Mutating a minibinder against UPF0225 protein PS2015_2997

The target is UPF0225 protein PS2015_2997, from Gammaproteobacteria.

Target sequence: MDKDKCYPQTCPCDSGKRYAACCGPLHTGKHHARTAKQLMRSRYSAFAIGGLGDYLLQTWHPDTRPAVSAQDMGASDTDWVKLEVLDSSQSGDSAMVEFKAYWCDDDGQVQVHHERSRFIRVGGRWYYVDAVSTFGA

Starting binder: MIELTLEVTIRDERDRVLARDRERVRVRDNEEEKQAESYRAVRRILKRQGVAGVFSMGQKIADLVRSGRPVSVYYERGGRRYEVVVRLL

Modelled complex:
Amino acid sequence: MDKDKCYPQTCPCDSGKRYAACCGPLHTGKHHARTAKQLMRSRYSAFAIGGLGDYLLQTWHPDTRPAVSAQDMGASDTDWVKLEVLDSSQSGDSAMVEFKAYWCDDDGQVQVHHERSRFIRVGGRWYYVDAVSTFGA
Amino acid sequence: MIELTLEVTIRDERDRVLARDRERVRVRDNEEEKQAESYRAVRRILKRQGVAGVFSMGQKIADLVRSGRPVSVYYERGGRRYEVVVRLL
Repeated sequence: MDKDKCYPQTCPCDSGKRYAACCGPLHTGKHHARTAKQLMRSRYSAFAIGGLGDYLLQTWHPDTRPAVSAQDMGASDTDWVKLEVLDSSQSGDSAMVEFKAYWCDDDGQVQVHHERSRFIRVGGRWYYVDAVSTFGA
Repeated sequence: MIELTLEVTIRDERDRVLARDRERVRVRDNEEEKQAESYRAVRRILKRQGVAGVFSMGQKIADLVRSGRPVSVYYERGGRRYEVVVRLL
């Protein structure tokens, strides 16, 4: 993690916990996500904080990981303001998490990204795979 | 070097086109460079359109480049849903 960056006191993932007791240890590599839901929350926090492109790429399954630099992936160009986890399920080493992520546009209006995402566990580690559904159809 | 043209179309719930924009990029003909430059181009287009919800866009752009088939993501604003369609022309 960048030691010169100011990190939030309250975790952006809306768990109600302090960052240092929630997603922070995952972002530093001190711990790894125990569930797909925890991984999804930590990836949202990484997008919301910015500058954590390495974390986003290393938690992305190699088969689906885009060829995008850590700098580009960690670019902080979206004002993410809220996360709502709607559902999560797991069967063995496969999992799904459905969530809404909210962001403010330049006009101050809130817009919603609604996604159901697939996760798999390989070697005891959870990885983001892809978006199975982005709702609107 | 090859040239890719990325087209982004934003549609409302009635499939009316609210925005359409394109960028051309010159890349070496390899998978990694095609994905990286396509991702950057699409991100520039979306930023110009005020659409920042690109949470899964990296994966979608990888799928687009691999298959050549259009990809879609959705977002909501003001209780209405919008579709962002990305194509290679």

All structures and outcomes here are computed predictions, and none was measured.

Step 1. With R40Q, the complex is predicted to be much looser than with the starting binder. Arg40, in the binder's first helix, packs against target Asp72 and forms a salt bridge with it. Neutral glutamine cannot supply that charge pairing, and the mutant cannot be placed reliably on the target.

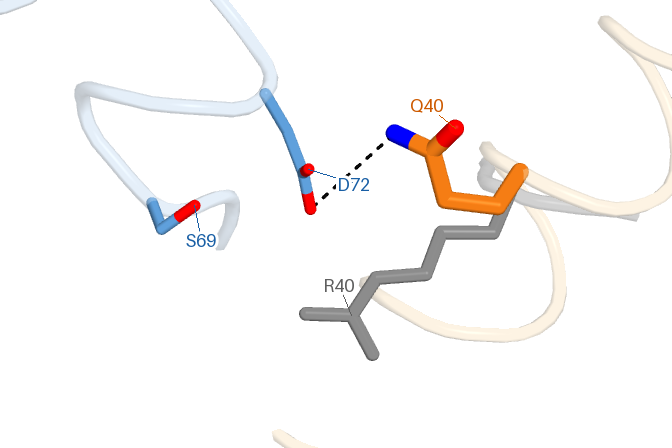
R40Q beside target Ser69 and Asp72, with the old side chain in gray, the new one in orange and target residues in blue. Dashes in these pictures mark polar contacts in a single prediction; a bond that most other predictions lack is treated as absent in the text.

Step 2. F55H would seem, by prediction, to lower affinity. The binder's loop residue Phe55 sits among target Tyr44, Phe47, Trp80, Phe99 and His113. With histidine the binding mode becomes uncertain, perhaps because a smaller, more polar ring suits this aromatic pocket poorly.

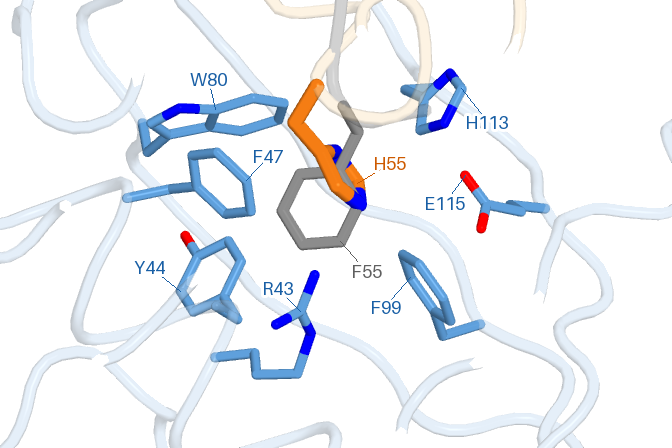
F55H with target Tyr44, Phe47, Trp80, Phe99 and His113.

Step 3. The F55E variant's modelled binding underperforms the running best. Glutamate brings a charge to the same pocket, and no dependable arrangement emerges. Together with the histidine result, this suggests that the site prefers a large nonpolar side chain.

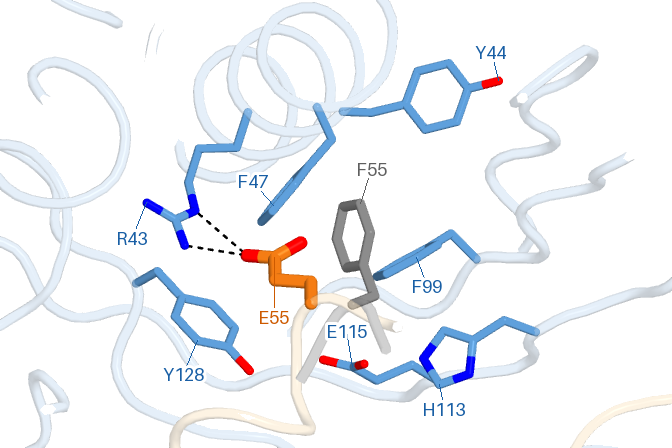
F55E with target Tyr44, Phe47, Phe99 and His113.

Step 4. If Q35W is built into the binder, the target is expected to find it a looser partner. Gln35, in the first helix, packs against target Ala67 and hydrogen-bonds to its backbone. The mutant's placement is unclear, but bulky tryptophan probably cannot reproduce that close polar fit.

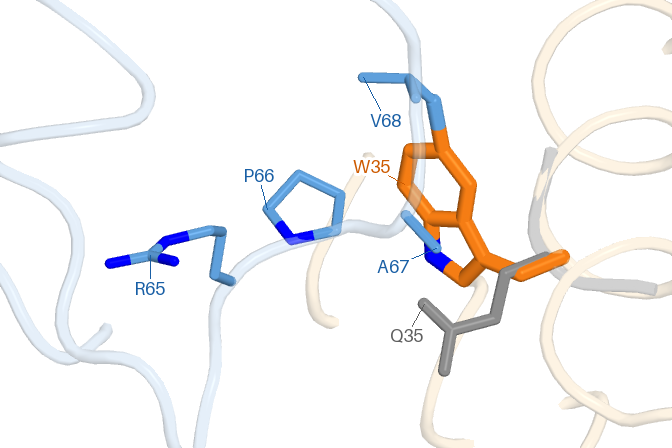
Q35W with target Arg65, Pro66, Ala67 and Val68.

Step 5. The predicted complex with R40S is looser than with the running best. Short, neutral serine cannot replace the salt bridge to target Asp72, and the docking is again unresolved. Both replacements remove the positive charge, which makes it the likely common cause.

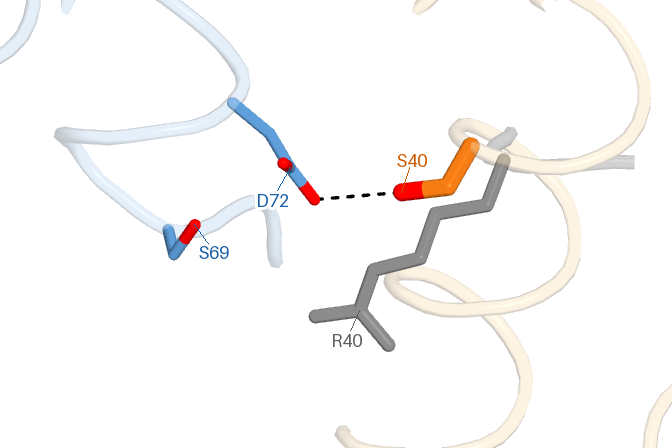
R40S with target Ser69 and Asp72.

Step 6. R43A appears to leave computed affinity lower. Arg43, one helical turn from Arg40 in the binder, hydrogen-bonds to the backbone of target Asp72 and forms a salt bridge with Asp77. A methyl side chain can do neither, which may explain why no convincing complex forms.

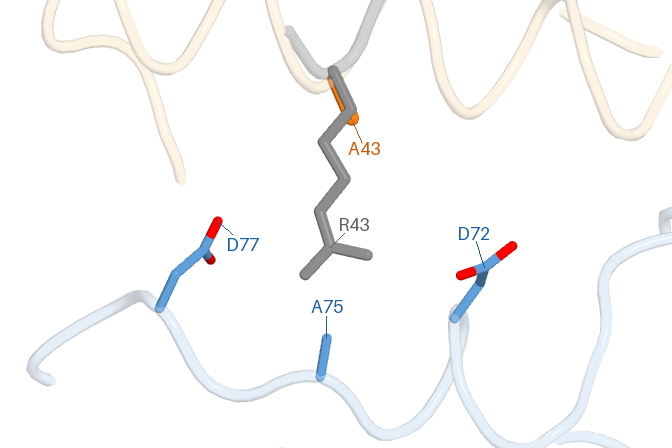
R43A with target Asp72, Ala75 and Asp77.

Step 7. The Y74R variant is predicted to bind less well than the running best. Tyr74, on the binder's third strand, lies against Thr134, Phe135 and Gly136 near the target's C-terminus. With arginine the binder's position is poorly defined, so the cause is hard to trace.

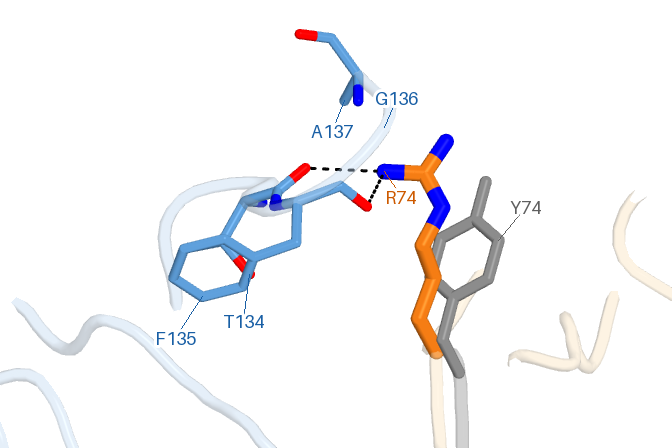
Y74R with target Thr134, Phe135, Gly136 and Ala137.

Step 8. With V27A, the binder is expected to make a tighter partner. Neither valine nor alanine at this position on its second strand keeps any lasting contact with the target, so the contacts do not explain the gain. V27A is carried forward.

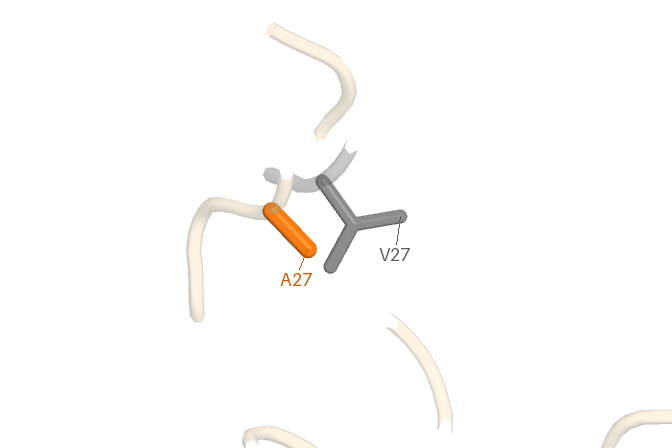
V27A, with no target residue near enough to draw.

Step 9. The complex bearing A52E is modelled as far looser than the running best. The binder's loop residue Ala52 only grazes target Thr78 and Trp103. Glutamate leaves the complex ill defined, possibly because a long, charged side chain is awkward beside these residues.

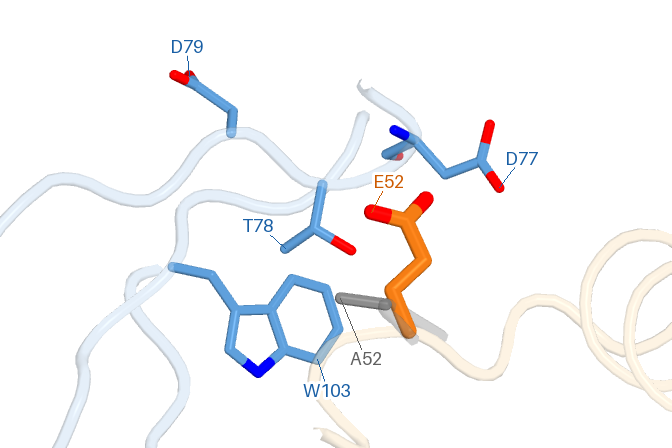
A52E with target Asp77, Thr78, Asp79 and Trp103.

Step 10. R43E would seem to cut predicted affinity sharply. In the running best, Arg43 hydrogen-bonds to the backbones of target Asp72 and Ala75, packs against Ala75 and pairs with Asp77. The mutant has no trustworthy placement. Glutamate probably adds repulsion from the aspartates to the loss of these bonds.

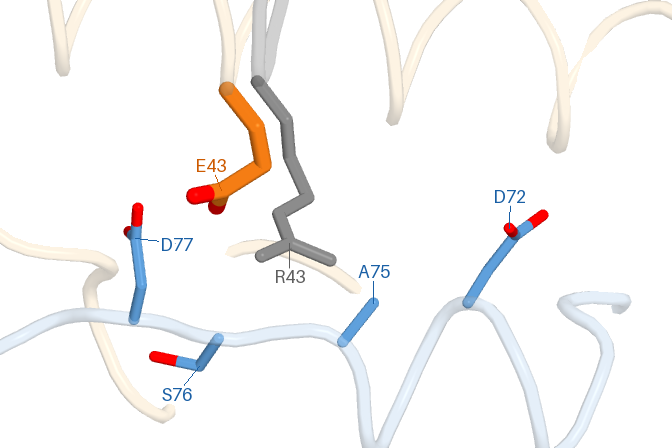
R43E with target Asp72, Ala75, Ser76 and Asp77.

Step 11. The A52K variant's computed binding falls far short of the running best. Alanine's light contact with target Thr78 and Trp103 again gives way to an uncertain complex. Since both signs of charge fare badly, length or the burial of a charge is a likelier problem than simple repulsion.

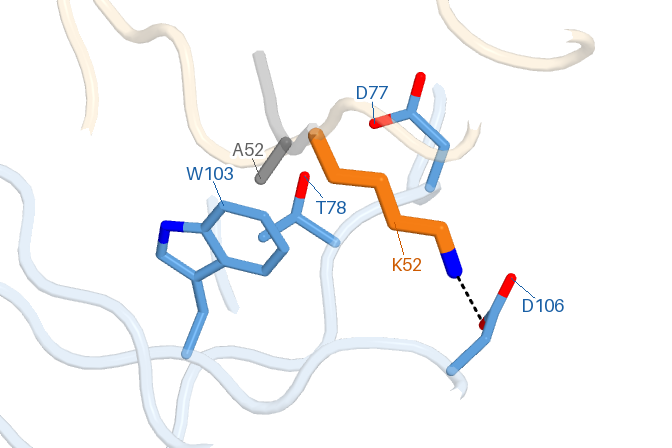
A52K with target Asp77, Thr78, Trp103 and Asp106.

Step 12. Given Q59A, the target is expected to hold the binder more loosely. Gln59, in the binder's second helix, packs against target Thr64 and Asp130, whereas alanine merely brushes Trp60, Thr64 and Pro66. Binder Lys47 also loses its packing against target Asp77. The shorter side chain plausibly leaves this patch underfilled.

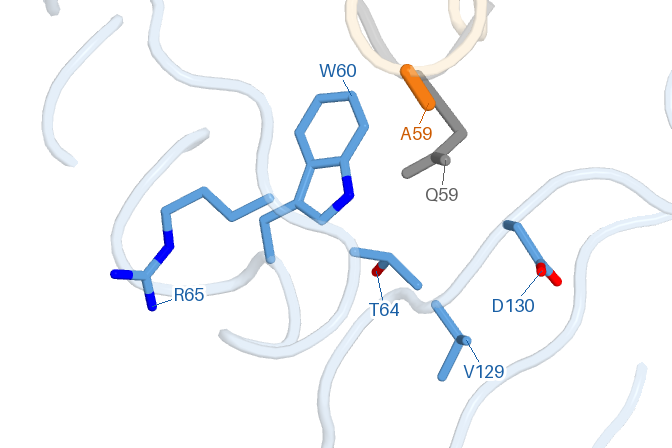
Q59A with target Trp60, Thr64 and Asp130.

Step 13. The predicted complex with K60L is tighter than with the running best. This position in the binder's second helix has no persistent target contact with either side chain. Leucine might steady the binder's fold, but the contacts offer no explanation. K60L joins V27A in the running best.

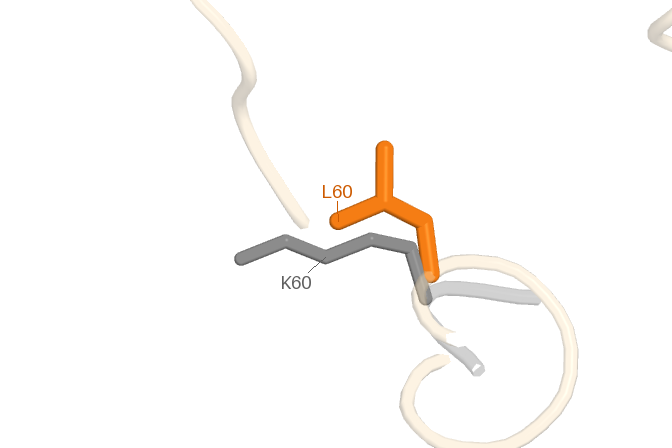
K60L, with no target residue close enough to show.

Step 14. G53M appears to raise modelled affinity greatly. Gly53, in the binder's loop, lightly touches target Thr78, Trp80 and Trp103, and methionine just brushes the first two. The gains lie elsewhere: binder Arg43 adds a salt bridge to target Asp72 and packing against Asp77, while binder Lys47 forms a salt bridge with Asp77. Replacing flexible glycine may settle the loop and help seat the first helix. G53M is carried forward.

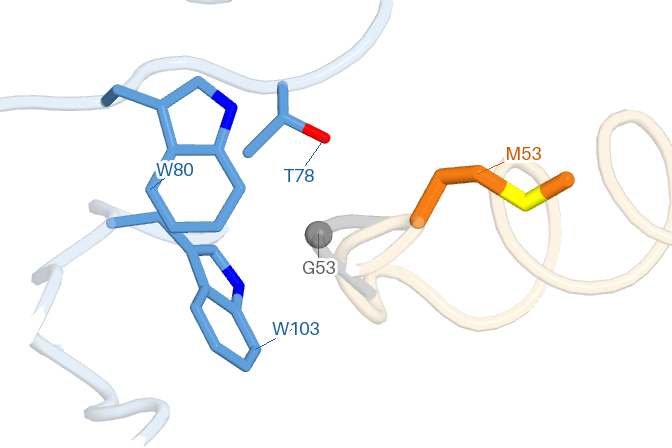
G53M with target Thr78, Trp80 and Trp103.

Step 15. The Y39F variant's predicted binding parallels the running best. Tyr39, in the binder's first helix, packs against target Val68 and Asp72. Phenylalanine keeps both and adds Met73, while binder Gln59 gains packing against target Asp130. The hydroxyl seems dispensable, but with no clear gain, Tyr39 stays.

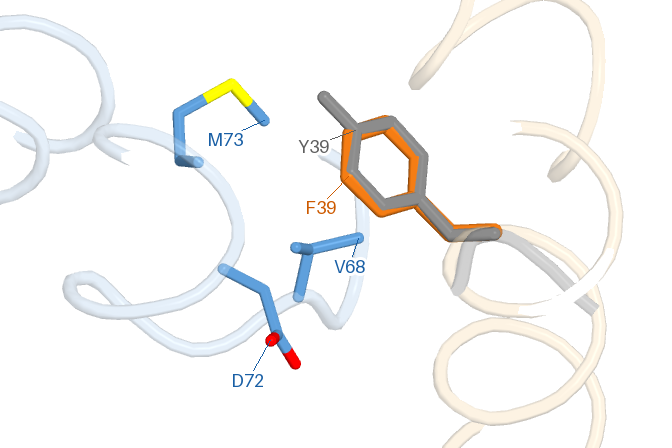
Y39F with target Val68, Asp72 and Met73.

Step 16. With A52P, the binder is expected to be an essentially unchanged partner. Ala52 now packs against target Thr78, Trp80 and Trp103, and proline keeps only Trp103. Binder Phe55, Ala62 and Val73 gain packing against target His113, Pro66 and Thr134, respectively. Binder Arg43 loses its hydrogen bond to the Asp72 backbone and its packing against Ala75, and Lys47 loses its salt bridge to Asp77. These changes may cancel, and compact, uncharged proline seems tolerated. Ala52 is retained.

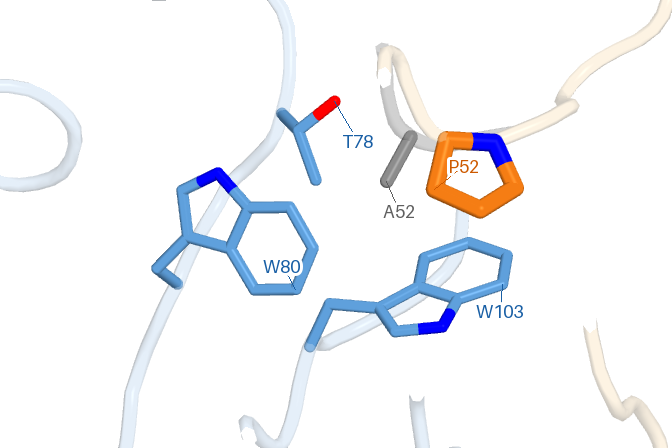
A52P with target Thr78, Trp80 and Trp103.

Step 17. The complex bearing Y74R, now combined with V27A, K60L and G53M, is predicted to be about as tight as the running best. Both tyrosine and arginine hydrogen-bond through their backbone to target His113, while packing shifts from Gly136 to Phe135. Binder Tyr82 gains a hydrogen bond and packing with target Gln111, which binder Tyr75 stops packing against. The backbone bond, absent from the starting design, may explain why the loss of step 7 does not recur. Tyr74 stays.

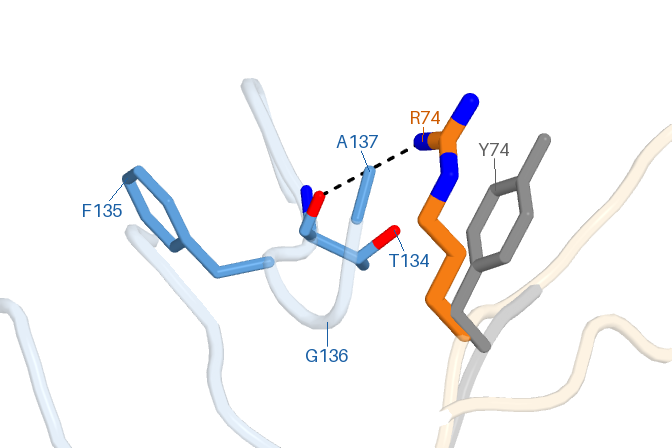
Y74R with target Thr134, Phe135, Gly136 and Ala137.

Step 18. G58A would seem to leave computed affinity where it was. Gly58, in the binder's second helix, skims target Trp60 and Pro66, while alanine packs against Pro66. The added methyl evidently fits but offers little, and it is not carried forward.

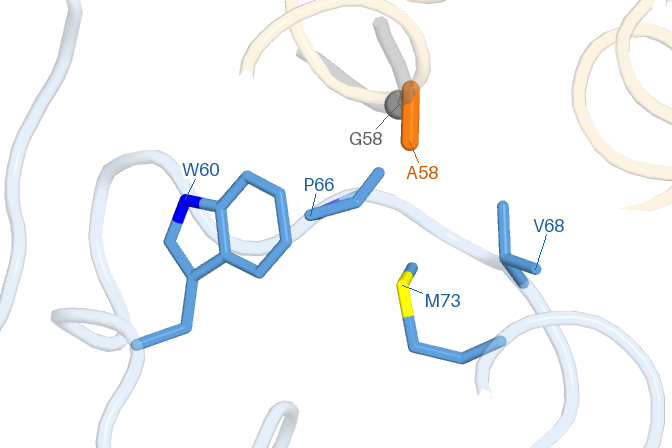
G58A with target Trp60, Pro66, Val68 and Met73.

The best design carries V27A, G53M and K60L. It is predicted to bind far better than the starting binder, with a confidently modelled interface.

Final binder: MIELTLEVTIRDERDRVLARDRERVRARDNEEEKQAESYRAVRRILKRQGVAMVFSMGQLIADLVRSGRPVSVYYERGGRRYEVVVRLL

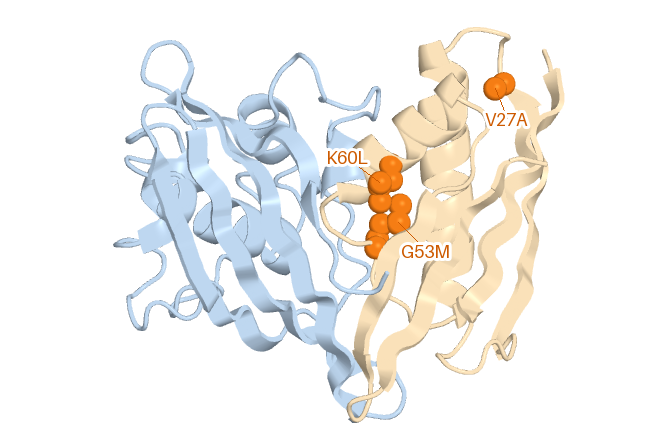
The whole final complex, with the target in pale blue, the binder in pale orange and side chains that differ from the start as orange spheres.

The predictions favor a binder that meets target Asp72 and Asp77 with positive charge, supplied by Arg40 and Arg43 and supported by Lys47. They also favor a large nonpolar ring at binder position 55, against target Tyr44, Phe47, Trp80 and Phe99. Glutamine is preferred over tryptophan at 35, where it bonds to the target's Ala67 backbone, and over alanine at 59. Either tyrosine or phenylalanine serves at 39.

The binder's third strand anchors through backbone hydrogen bonds from positions 74 and 76 to target His113 and Val112, with the side chain at 74 mattering less once that bond is present. Its Arg77 pairs with target Asp105, though this was not tested by mutation.

In the binder's loop, the predictions favor a compact, uncharged residue at 52 and methionine over glycine at 53. Away from the interface, Ala27 and Leu60 help for reasons the contacts do not reveal. The changes to avoid are neutralizing Arg40, neutralizing or reversing Arg43, putting polar side chains at 55, and putting long charged ones at 52.